Designing a minibinder against a ubiquinol-cytochrome c chaperone domain

The starting design is a helical minibinder of 75 residues that lays its first and third helices against a mostly helical patch of its target, a ubiquinol-cytochrome c chaperone domain-containing protein from an unclassified Candidatus Pelagibacter. All structures and binding outcomes here are computed predictions, and none has been measured.

Target sequence: MFFHKKKLDKMDSLYSKLVLLSRKKYLYIDFKIPDNLSSRIYIIFIYTSFILINLKGKSEKAKILSQDIFDSMFKQIEIHLREIGMGDVSINKKMKKLIKLFYNILLKCENFENIKETEIKVLFKELFYSNSEGLNAELSALIHHINKFKFFAINLSLNNIEDGDINFEN

Starting binder sequence: SSKNFYLLPRLGFKFWQLITGPDNPEEREKQIKMISKLLKEFKRIAKELDDDDKEIFEFLDDFIIKVYNKAKKNN

In silico complex, binder last:
């Protein structure tokens, strides 16, 4: 128990930095993503997915770090939902939906270069533009932005990730 | 509460790490044994699930199959 809590607290730096990245104004102004909690969680899922993909197969330390990142992300989301006043039953229902969505996002990000561009566009439209038309330029710009983050994440070291030293600029 | 909630999703993530990791022929037998161990644990937990948790179990089971099939095709 003590070592689990200590490791989760250590990953709070990474999660906090990802929250800050998800709040950058250009996401909502330039890409016209709706500025709400769900959109911020989806962006965190996408960023986290590329970090986890970068850690695959690197070492036993990276494997342990990946599990800690996964655990901390969902723990912190649950804490946030409780802080905004959501009850236990609603939180459990929401967290199950978010876990399923995260795994779908993770698979799409893992095959980002190999899947048809139309599959990525369908996913991002569903996540961010479900009630909107005529946002094709914004969708293309978002895909370009995510591809930039993918290449940034490839260059992150284990220490960068552990310390939350992820200084991504659009 | 947080421990019980994440037990199945955490196993699903372990499958993803193991199955989608680099395919090393020299470690393939070890990898197969680890996959088998994780599948036994997954099925053991499934026998103890409430009806409310069966939906997430079925999703994760489908996810594992998808990941495994993609890994086989890329070999």
């Amino acid at each position: 128990m003590f070592f689990h809590k200590k490791k989760l607290d250590k990953m709070d730096s990474l999660y906090s930095k990802l929250v800050l990245l998800s709040r950058k104004k250009y996401l909502y102004i330039d890409f016209k993503i709706p500025d709400n909690l769900s959109s911020r969680i989806y962006i965190i899922f996408i960023y986290t997915s590329f970090i986890l993909i970068n850690l695959k197969g690197k070492s036993e330390k990276a494997k342990i770090l990946s599990q800690d990142i996964f655990d901390s992300m969902f723990k912190q989301i649950e804490i946030h939902l409780r802080e905004i006043g959501m009850g236990d039953v609603s939180i459990n229902k929401k967290m199950k939906k978010l876990i399923k969505l995260f795994y779908n996002i993770l698979l799409k990000c893992e095959n980002f270069e190999n899947i048809k561009e139309t599959e990525i566009k369908v996913l991002f439209k569903e996540l961010f533009y479900s009630n909107s038309e005529g946002l094709n330029a914004e969708l293309s710009a978002l895909i370009h932005h995510i591809n930039k983050f993918k290449f940034f994440a490839i260059n992150l070291s284990l220490n960068n990730i552990e310390d939350g030293d992820i200084n991504f600029e659009n | 509460s947080s421990k019980n909630f994440y037990l199945l999703p955490r196993l699903g993530f372990k499958f993803w790490q193991l199955i989608t990791g680099p395919d090393n022929p020299e470690e393939r037998e070890k990898q197969i044994k680890m996959i088998s161990k994780l599948l036994k644990e997954f099925k053991r937990i499934a026998k103890e699930l409430d009806d409310d948790d069966k939906e997430i179990f079925e999703f994760l089971d489908d996810f594992i199959i998808k990941v495994y099939n993609k890994a086989k095709k890329n070999n």

Along the binder's first helix, Phe5, Tyr6 and Pro9 cover a patch that includes target Phe70, Met95 and Ile99, and Arg10 pairs with target Asp71. Binder Phe13 and Trp16 both reach target Leu52, while Lys14, Gln17 and Thr20 supply hydrogen bonds. On the binder's third helix, Phe59, Leu60 and Phe63 gather around target Tyr103, and Asp53 and Glu55 pair with target Lys96 and Lys100.

Each round changes binder residues in the current lead, the best design so far, which is initially the starting design. Changes carry forward only if they improve the prediction.

1. What do Arg10 to Tyr, Gly12 to Leu, Phe13 to Val and Glu55 to Trp do to binding? Result: They greatly impair predicted binding. The binder can no longer be placed reliably, so its new contacts are unknown. Removing the charges that pair with target Asp71 and Lys100 may contribute, as may crowding near target Tyr103.

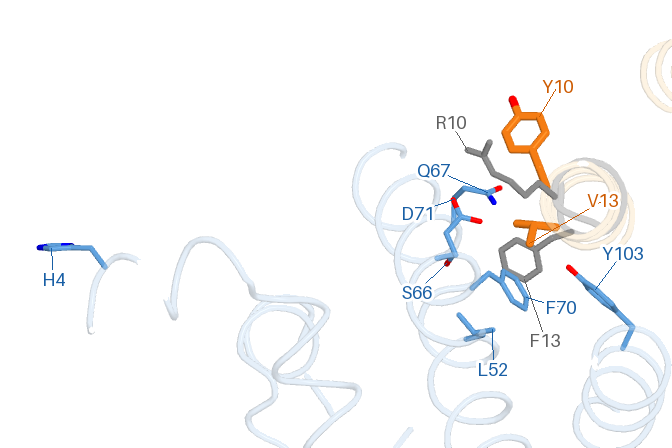
Binder Phe13 to Val and Arg10 to Tyr, with old side chains in gray, new ones in orange and target residues, including Phe70, Asp71 and Tyr103, in blue. Here and below, any dashes link polar atoms that lie close in one sampled model; the text goes by what most predictions agree on, which may be fewer bonds.

2. Is the effect of Thr20 to His and Ile56 to Leu on affinity positive, negative or null? Result: About null, as predicted. His20 rests on target Gly57, giving up threonine's hydrogen bonds to target Lys56 and Glu110, and binder Leu56 sits more loosely than isoleucine. New hydrogen bonds from binder Trp16, Gln17 and Ile19 may compensate.

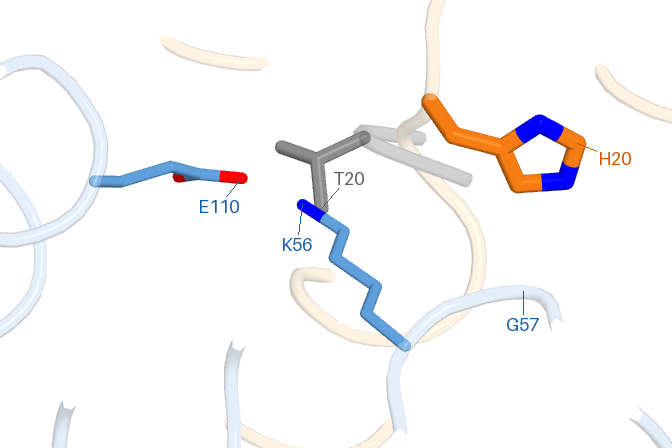
Binder Thr20 to His beside target Lys56, Gly57 and Glu110.

3. If the current lead acquires Phe5 to Asp and Tyr6 to Arg, which way does binding move? Result: Probably nowhere; the prediction stays about flat. The aromatic packing around target Met95 disappears, but Arg6 forms a salt bridge with target Glu78 in place of tyrosine's hydrogen bond. This end of the helix seems to tolerate polar residues.

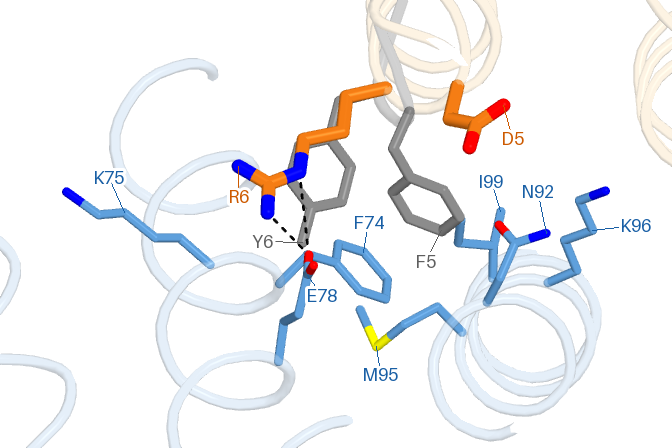
Binder Tyr6 to Arg and Phe5 to Asp near target Phe74, Glu78 and Met95.

4. What is the binding outcome of Phe13 to Leu, Trp16 to Lys, Glu55 to Pro and Phe63 to Met? Result: Severely impaired predicted binding. No dependable structure of the complex emerges. Aromatic rings that meet target Leu52 and Tyr103 are gone, and proline may distort the binder's third helix, but these effects cannot be separated.

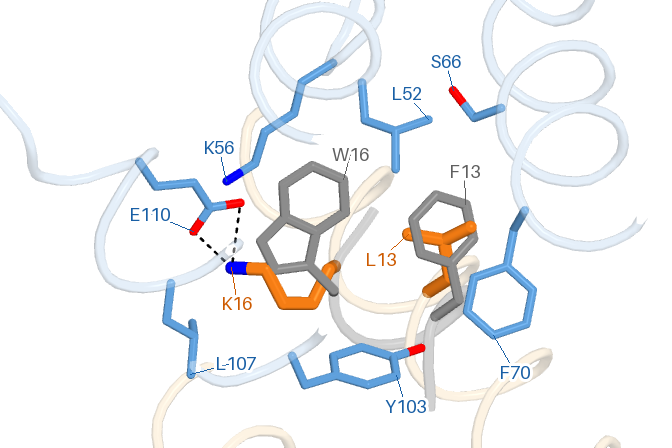
Binder Phe13 to Leu and Trp16 to Lys near target Leu52, Phe70 and Glu110.

5. What happens to binding with Pro9 to Phe, Phe13 to Tyr, Phe59 to Ile and Leu60 to Tyr? Result: Modelled binding falls sharply. Phe9 and Tyr60 both lie against target Tyr103, and Tyr13 adds hydrogen bonds to target Ser66. Ile59, however, lets go of target Lys100 and Tyr103, and binder Tyr6 loses its bond to target Glu78. New hydrogen bonds evidently do not guarantee a gain.

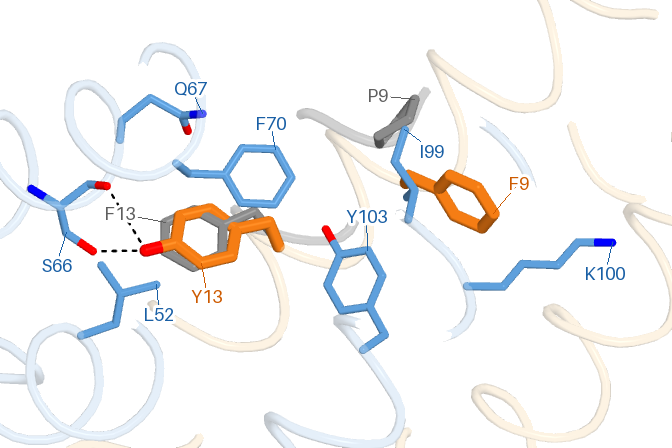
Binder Phe13 to Tyr and Pro9 to Phe beside target Ser66, Ile99 and Tyr103.

6. Do Gln17 to Glu and Phe59 to Met have a positive, negative or null effect on affinity? Result: Negative, by prediction. Glu17 loses the hydrogen bond to the backbone of target Lys63, perhaps because a carboxylate cannot donate one as an amide can. Met59 still reaches target Tyr103, but the third helix's salt bridges to target Lys96 and Lys100 break.

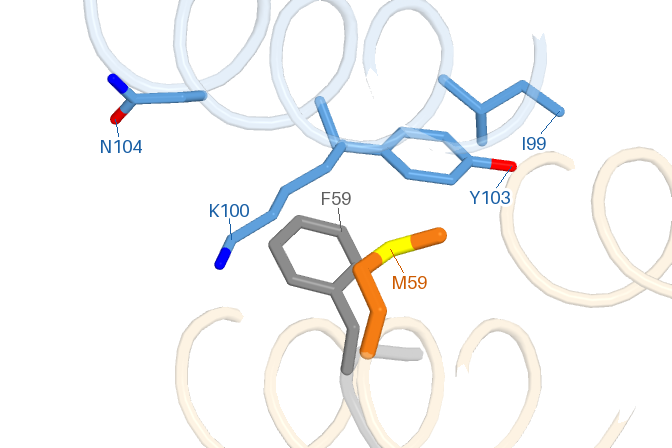
Binder Phe59 to Met beside target Ile99, Lys100 and Tyr103.

7. Suppose the current lead takes on Lys3 to Asn, Tyr6 to Lys, Pro9 to Glu and Arg10 to Leu: where does binding go? Result: Downward, the prediction suggests. Position 3 stays clear of the target, Lys6 loses tyrosine's contacts, and Leu10 cannot keep the salt bridge to target Asp71. Glu9 leaves target Ile99 and puts a charge against target Phe70, probably a poor match.

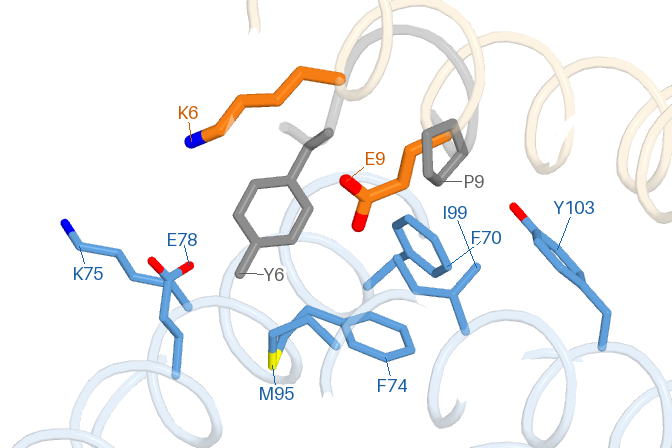
Binder Pro9 to Glu and Tyr6 to Lys near target Phe70, Phe74 and Ile99.

8. How would you characterise binding after Trp16 to Tyr and Thr20 to Val? Result: Impaired predicted binding. Tyr16 keeps contact with target Leu106 and Glu110, but its smaller ring no longer reaches target Leu52, Ile53 or Lys56. Val20 lacks threonine's hydroxyl and makes no lasting contact. Together they appear to loosen this end of the first helix.

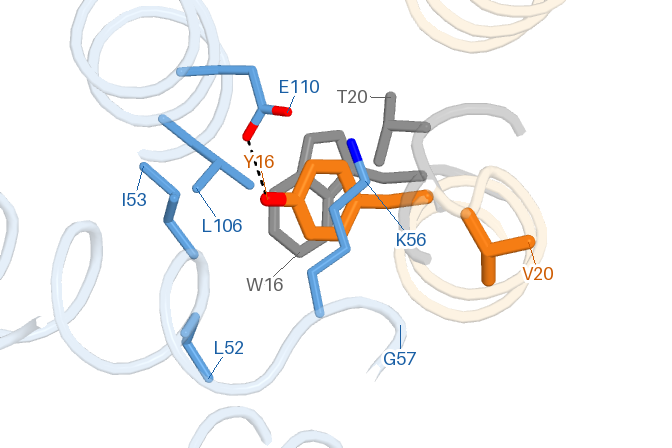
Binder Trp16 to Tyr and Thr20 to Val beside target Lys56, Leu106 and Glu110.

9. What do Phe13 to Thr and Thr20 to Arg do to binding? Result: They are predicted to weaken it greatly. Thr13 still touches target Phe70 and gains a hydrogen bond to target Tyr103, but falls short of target Leu52, Ser66 and Gln67. Arg20 forfeits the bonds to target Lys56 and Glu110. Either loss, or their combination, could be responsible.

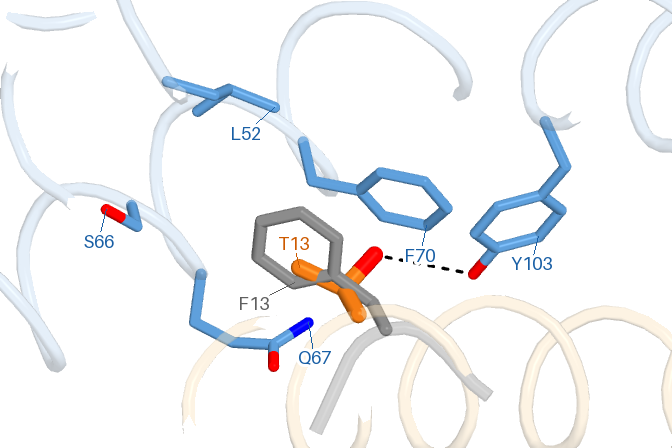
Binder Phe13 to Thr among target Leu52, Phe70 and Tyr103.

10. Is the effect of Pro9 to Phe and Gln17 to Val on affinity positive, negative or null? Result: Positive in the prediction, and both changes enter the current lead. Phe9 leaves target Phe70 and spreads across target Ile99, Lys100 and Tyr103. Val17 trades a hydrogen bond for packing against target Lys63 and Ser66, while binder Phe13 gains packing with target Tyr103 and Leu106. Broader nonpolar contact plausibly helps. Round 5 also includes Phe9, so the accompanying changes matter.

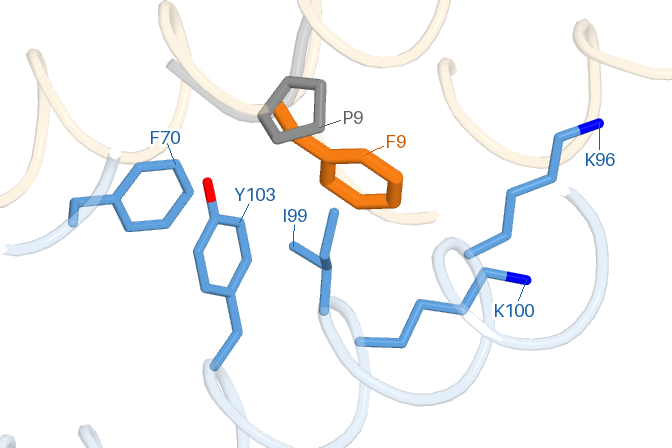
Binder Pro9 to Phe beside target Ile99, Lys100 and Tyr103.

11. If Phe5 to Tyr and Phe59 to Glu are added, which direction does binding take? Result: Predicted binding moves down. Tyr5 gains a hydrogen bond to target Asn92, but Glu59 touches only target Lys100. Neither it nor binder Phe13 now packs against target Tyr103, and uncovering that ring may outweigh the gain.

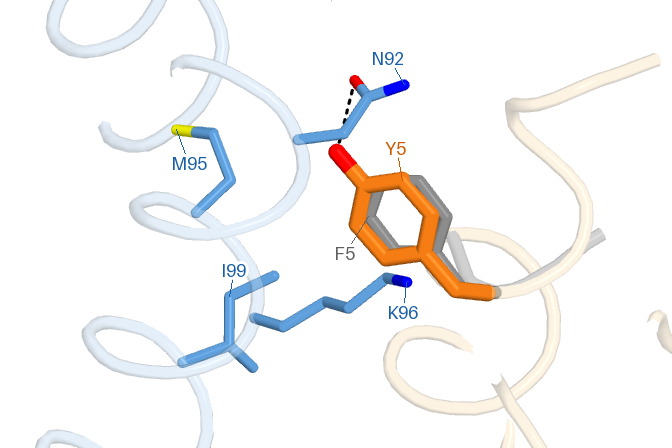
Binder Phe5 to Tyr near target Asn92, Met95 and Lys96.

12. What binding outcome follows Val17 to Gln, Gly21 to Ala, Glu55 to Asp and Lys70 to Val? Result: Improved predicted binding, and all four carry forward. The restored Gln17 again bonds to the backbone of target Lys63, Asp55 keeps the salt bridge to target Lys100, and Val70 settles against target Glu110. Ala21, in a loop, makes no stable contact. Binder Lys14 and Thr20 also regain hydrogen bonds, so the benefit may be shared.

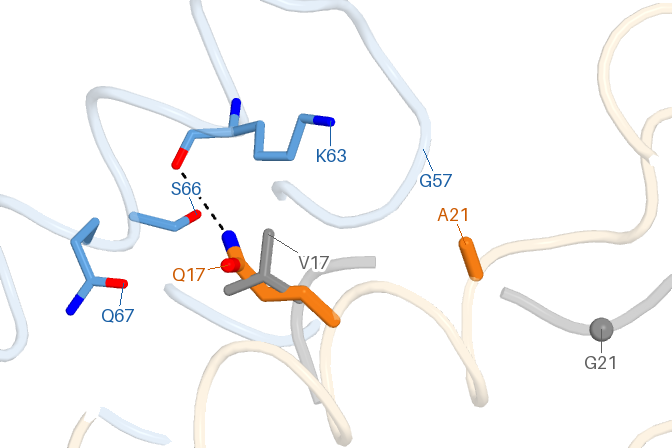
Binder Val17 to Gln and Gly21 to Ala near target Gly57, Lys63 and Ser66.

13. What becomes of binding with Lys3 to Gln, Arg10 to Lys, Phe13 to Tyr and Phe63 to Arg? Result: Computed binding is far poorer. The binder's placement is too uncertain to reveal new contacts. Arg63 brings a charge where phenylalanine covers target Tyr103 and Leu107, a plausible cost, though the conservative changes at positions 10 and 13 may also matter.

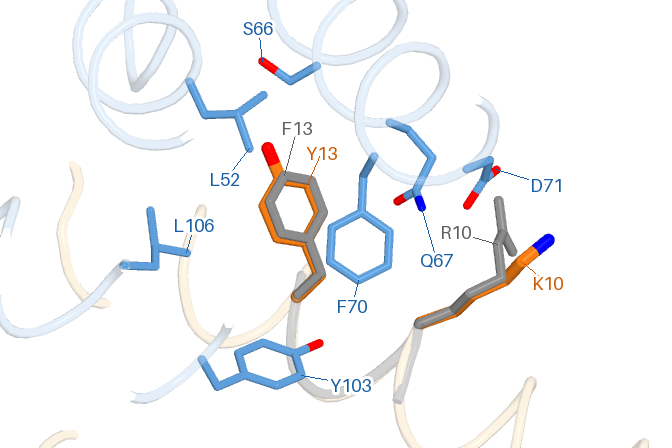
Binder Phe13 to Tyr and Arg10 to Lys near target Gln67, Phe70 and Asp71.

14. Are Tyr6 to Met and Val67 to Leu positive, negative or null for affinity? Result: Positive, as modelled, and this becomes the current lead. Met6 rests on target Ile99, as tyrosine does by this stage, and Leu67 only grazes target Leu107, like valine. The contacts do not explain the gain.

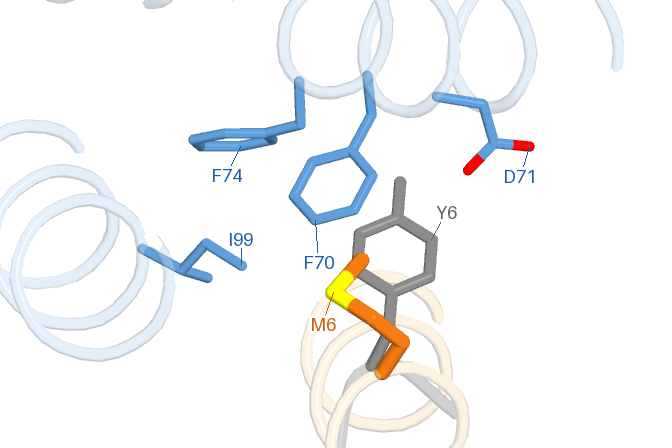
Binder Tyr6 to Met near target Phe70, Phe74 and Ile99.

15. If the current lead acquires Phe13 to Trp and Ala21 to Leu, which way does binding move? Result: It is expected to drop. Trp13 keeps phenylalanine's partners and adds target Phe102 and Leu106, while Leu21 has no lasting partner. Binder Arg10 loses packing with target Asp71, and binder Lys14 its bond to target Gln67, so the larger ring may displace its neighbours.

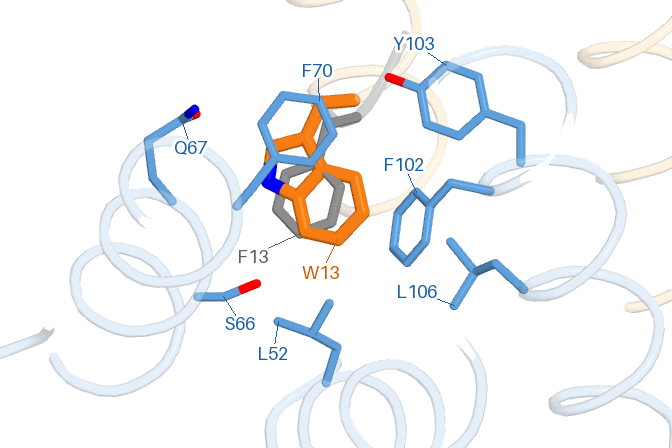
Binder Phe13 to Trp among target Phe70, Phe102, Tyr103 and Leu106.

16. How would you describe binding after Asn4 to Leu, Met34 to Glu, Asp61 to Leu and Ala71 to Val? Result: Essentially unchanged predicted binding. Position 34, on the second helix, only brushes target Lys63 before and after, and the others lie off the interface. Contacts gained and lost elsewhere appear to cancel.

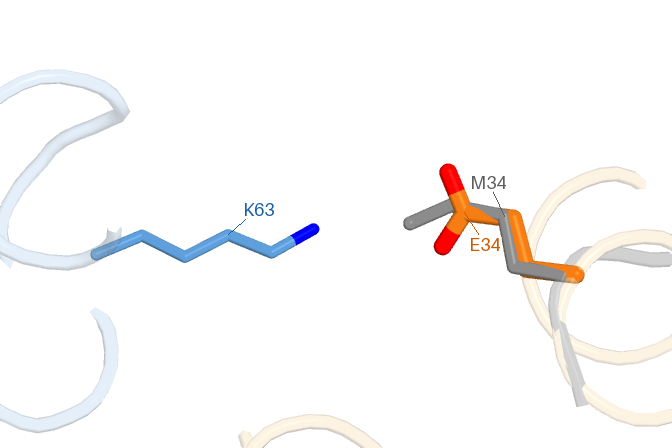
Binder Met34 to Glu near target Lys63.

17. What do Phe13 to Ser and Lys14 to Ile do to binding? Result: They leave predicted binding about the same. Ser13 gives up much of the ring's packing but bonds to target Gln67, which Ile14 no longer does. Binder Phe9 picks up target Phe70, and binder Phe5 gains target Met95 and Ile99. That rearrangement may compensate, and in this setting position 13 can do without a ring.

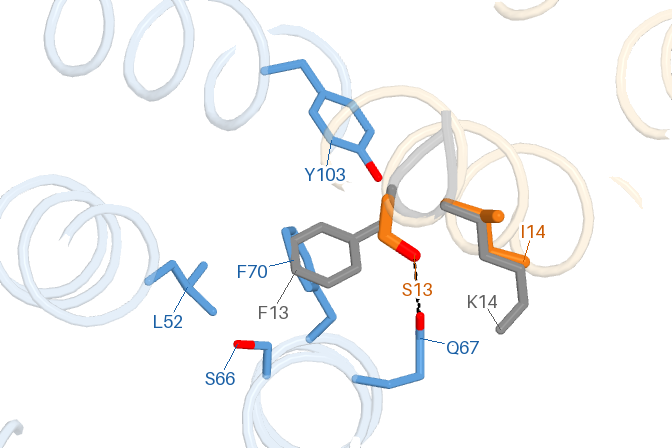
Binder Phe13 to Ser and Lys14 to Ile beside target Gln67, Phe70 and Tyr103.

18. Is the effect of Phe9 to Tyr and Phe59 to Gln on affinity positive, negative or null? Result: Strongly negative in the prediction. Tyr9 holds target Ile99 and Tyr103 but loses target Lys96 and Lys100, and Gln59 leaves target Tyr103. Hydrogen bonds from binder Gln17 and Thr20 also vanish. Added polarity around the target's ring may be unfavorable, though neither change is tested alone.

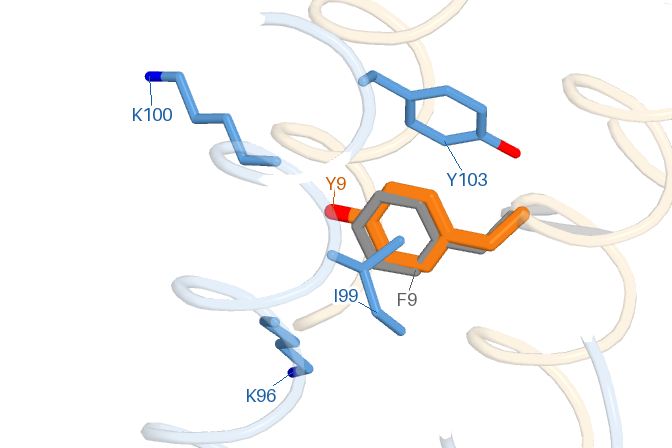
Binder Phe9 to Tyr beside target Lys96, Ile99, Lys100 and Tyr103.

The best design overall comes from round 14. It carries Tyr6 to Met, Pro9 to Phe, Gly21 to Ala, Glu55 to Asp, Val67 to Leu and Lys70 to Val. Its interface is modelled with confidence, and its predicted binding is far better than that of the starting design.

Final binder sequence: SSKNFMLLFRLGFKFWQLITAPDNPEEREKQIKMISKLLKEFKRIAKELDDDDKDIFEFLDDFIIKLYNVAKKNN

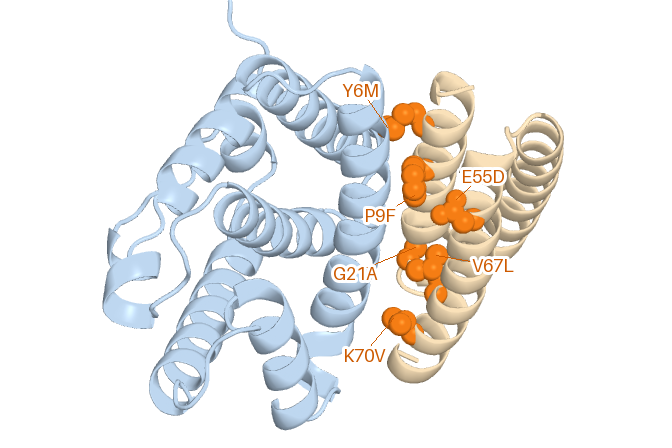
The whole final complex, with the target in pale blue, the binder in pale orange and side chains that differ from the start as orange spheres.

The predictions favor a binder that wraps nonpolar side chains around target Tyr103 and nearby Ile99 and Leu107, using binder Met6, Phe9, Phe59, Leu60 and Phe63. They also favor broad ring contact from binder Trp16 across target Leu52, Ile53 and Leu106. Phenylalanine is the safest choice at binder position 13: designs with other residues there fare worse, except for serine paired with Ile14.

Around this core, the favored design matches charges, with binder Arg10 facing target Asp71 and binder Asp53 and Asp55 facing target Lys96 and Lys100. Binder Lys14, Gln17 and Thr20 add hydrogen bonds, though each can be replaced in some combination, as can the residues at positions 5 and 6.

Because every round combines changes, these preferences remain inferences. The predictions argue most consistently against replacing binder Phe59, and they also disfavor polar groups at position 9, shrinking Trp16, replacing Phe63 or stripping away salt bridges. They favor packing that preserves the surrounding polar contacts over bulk added at their expense.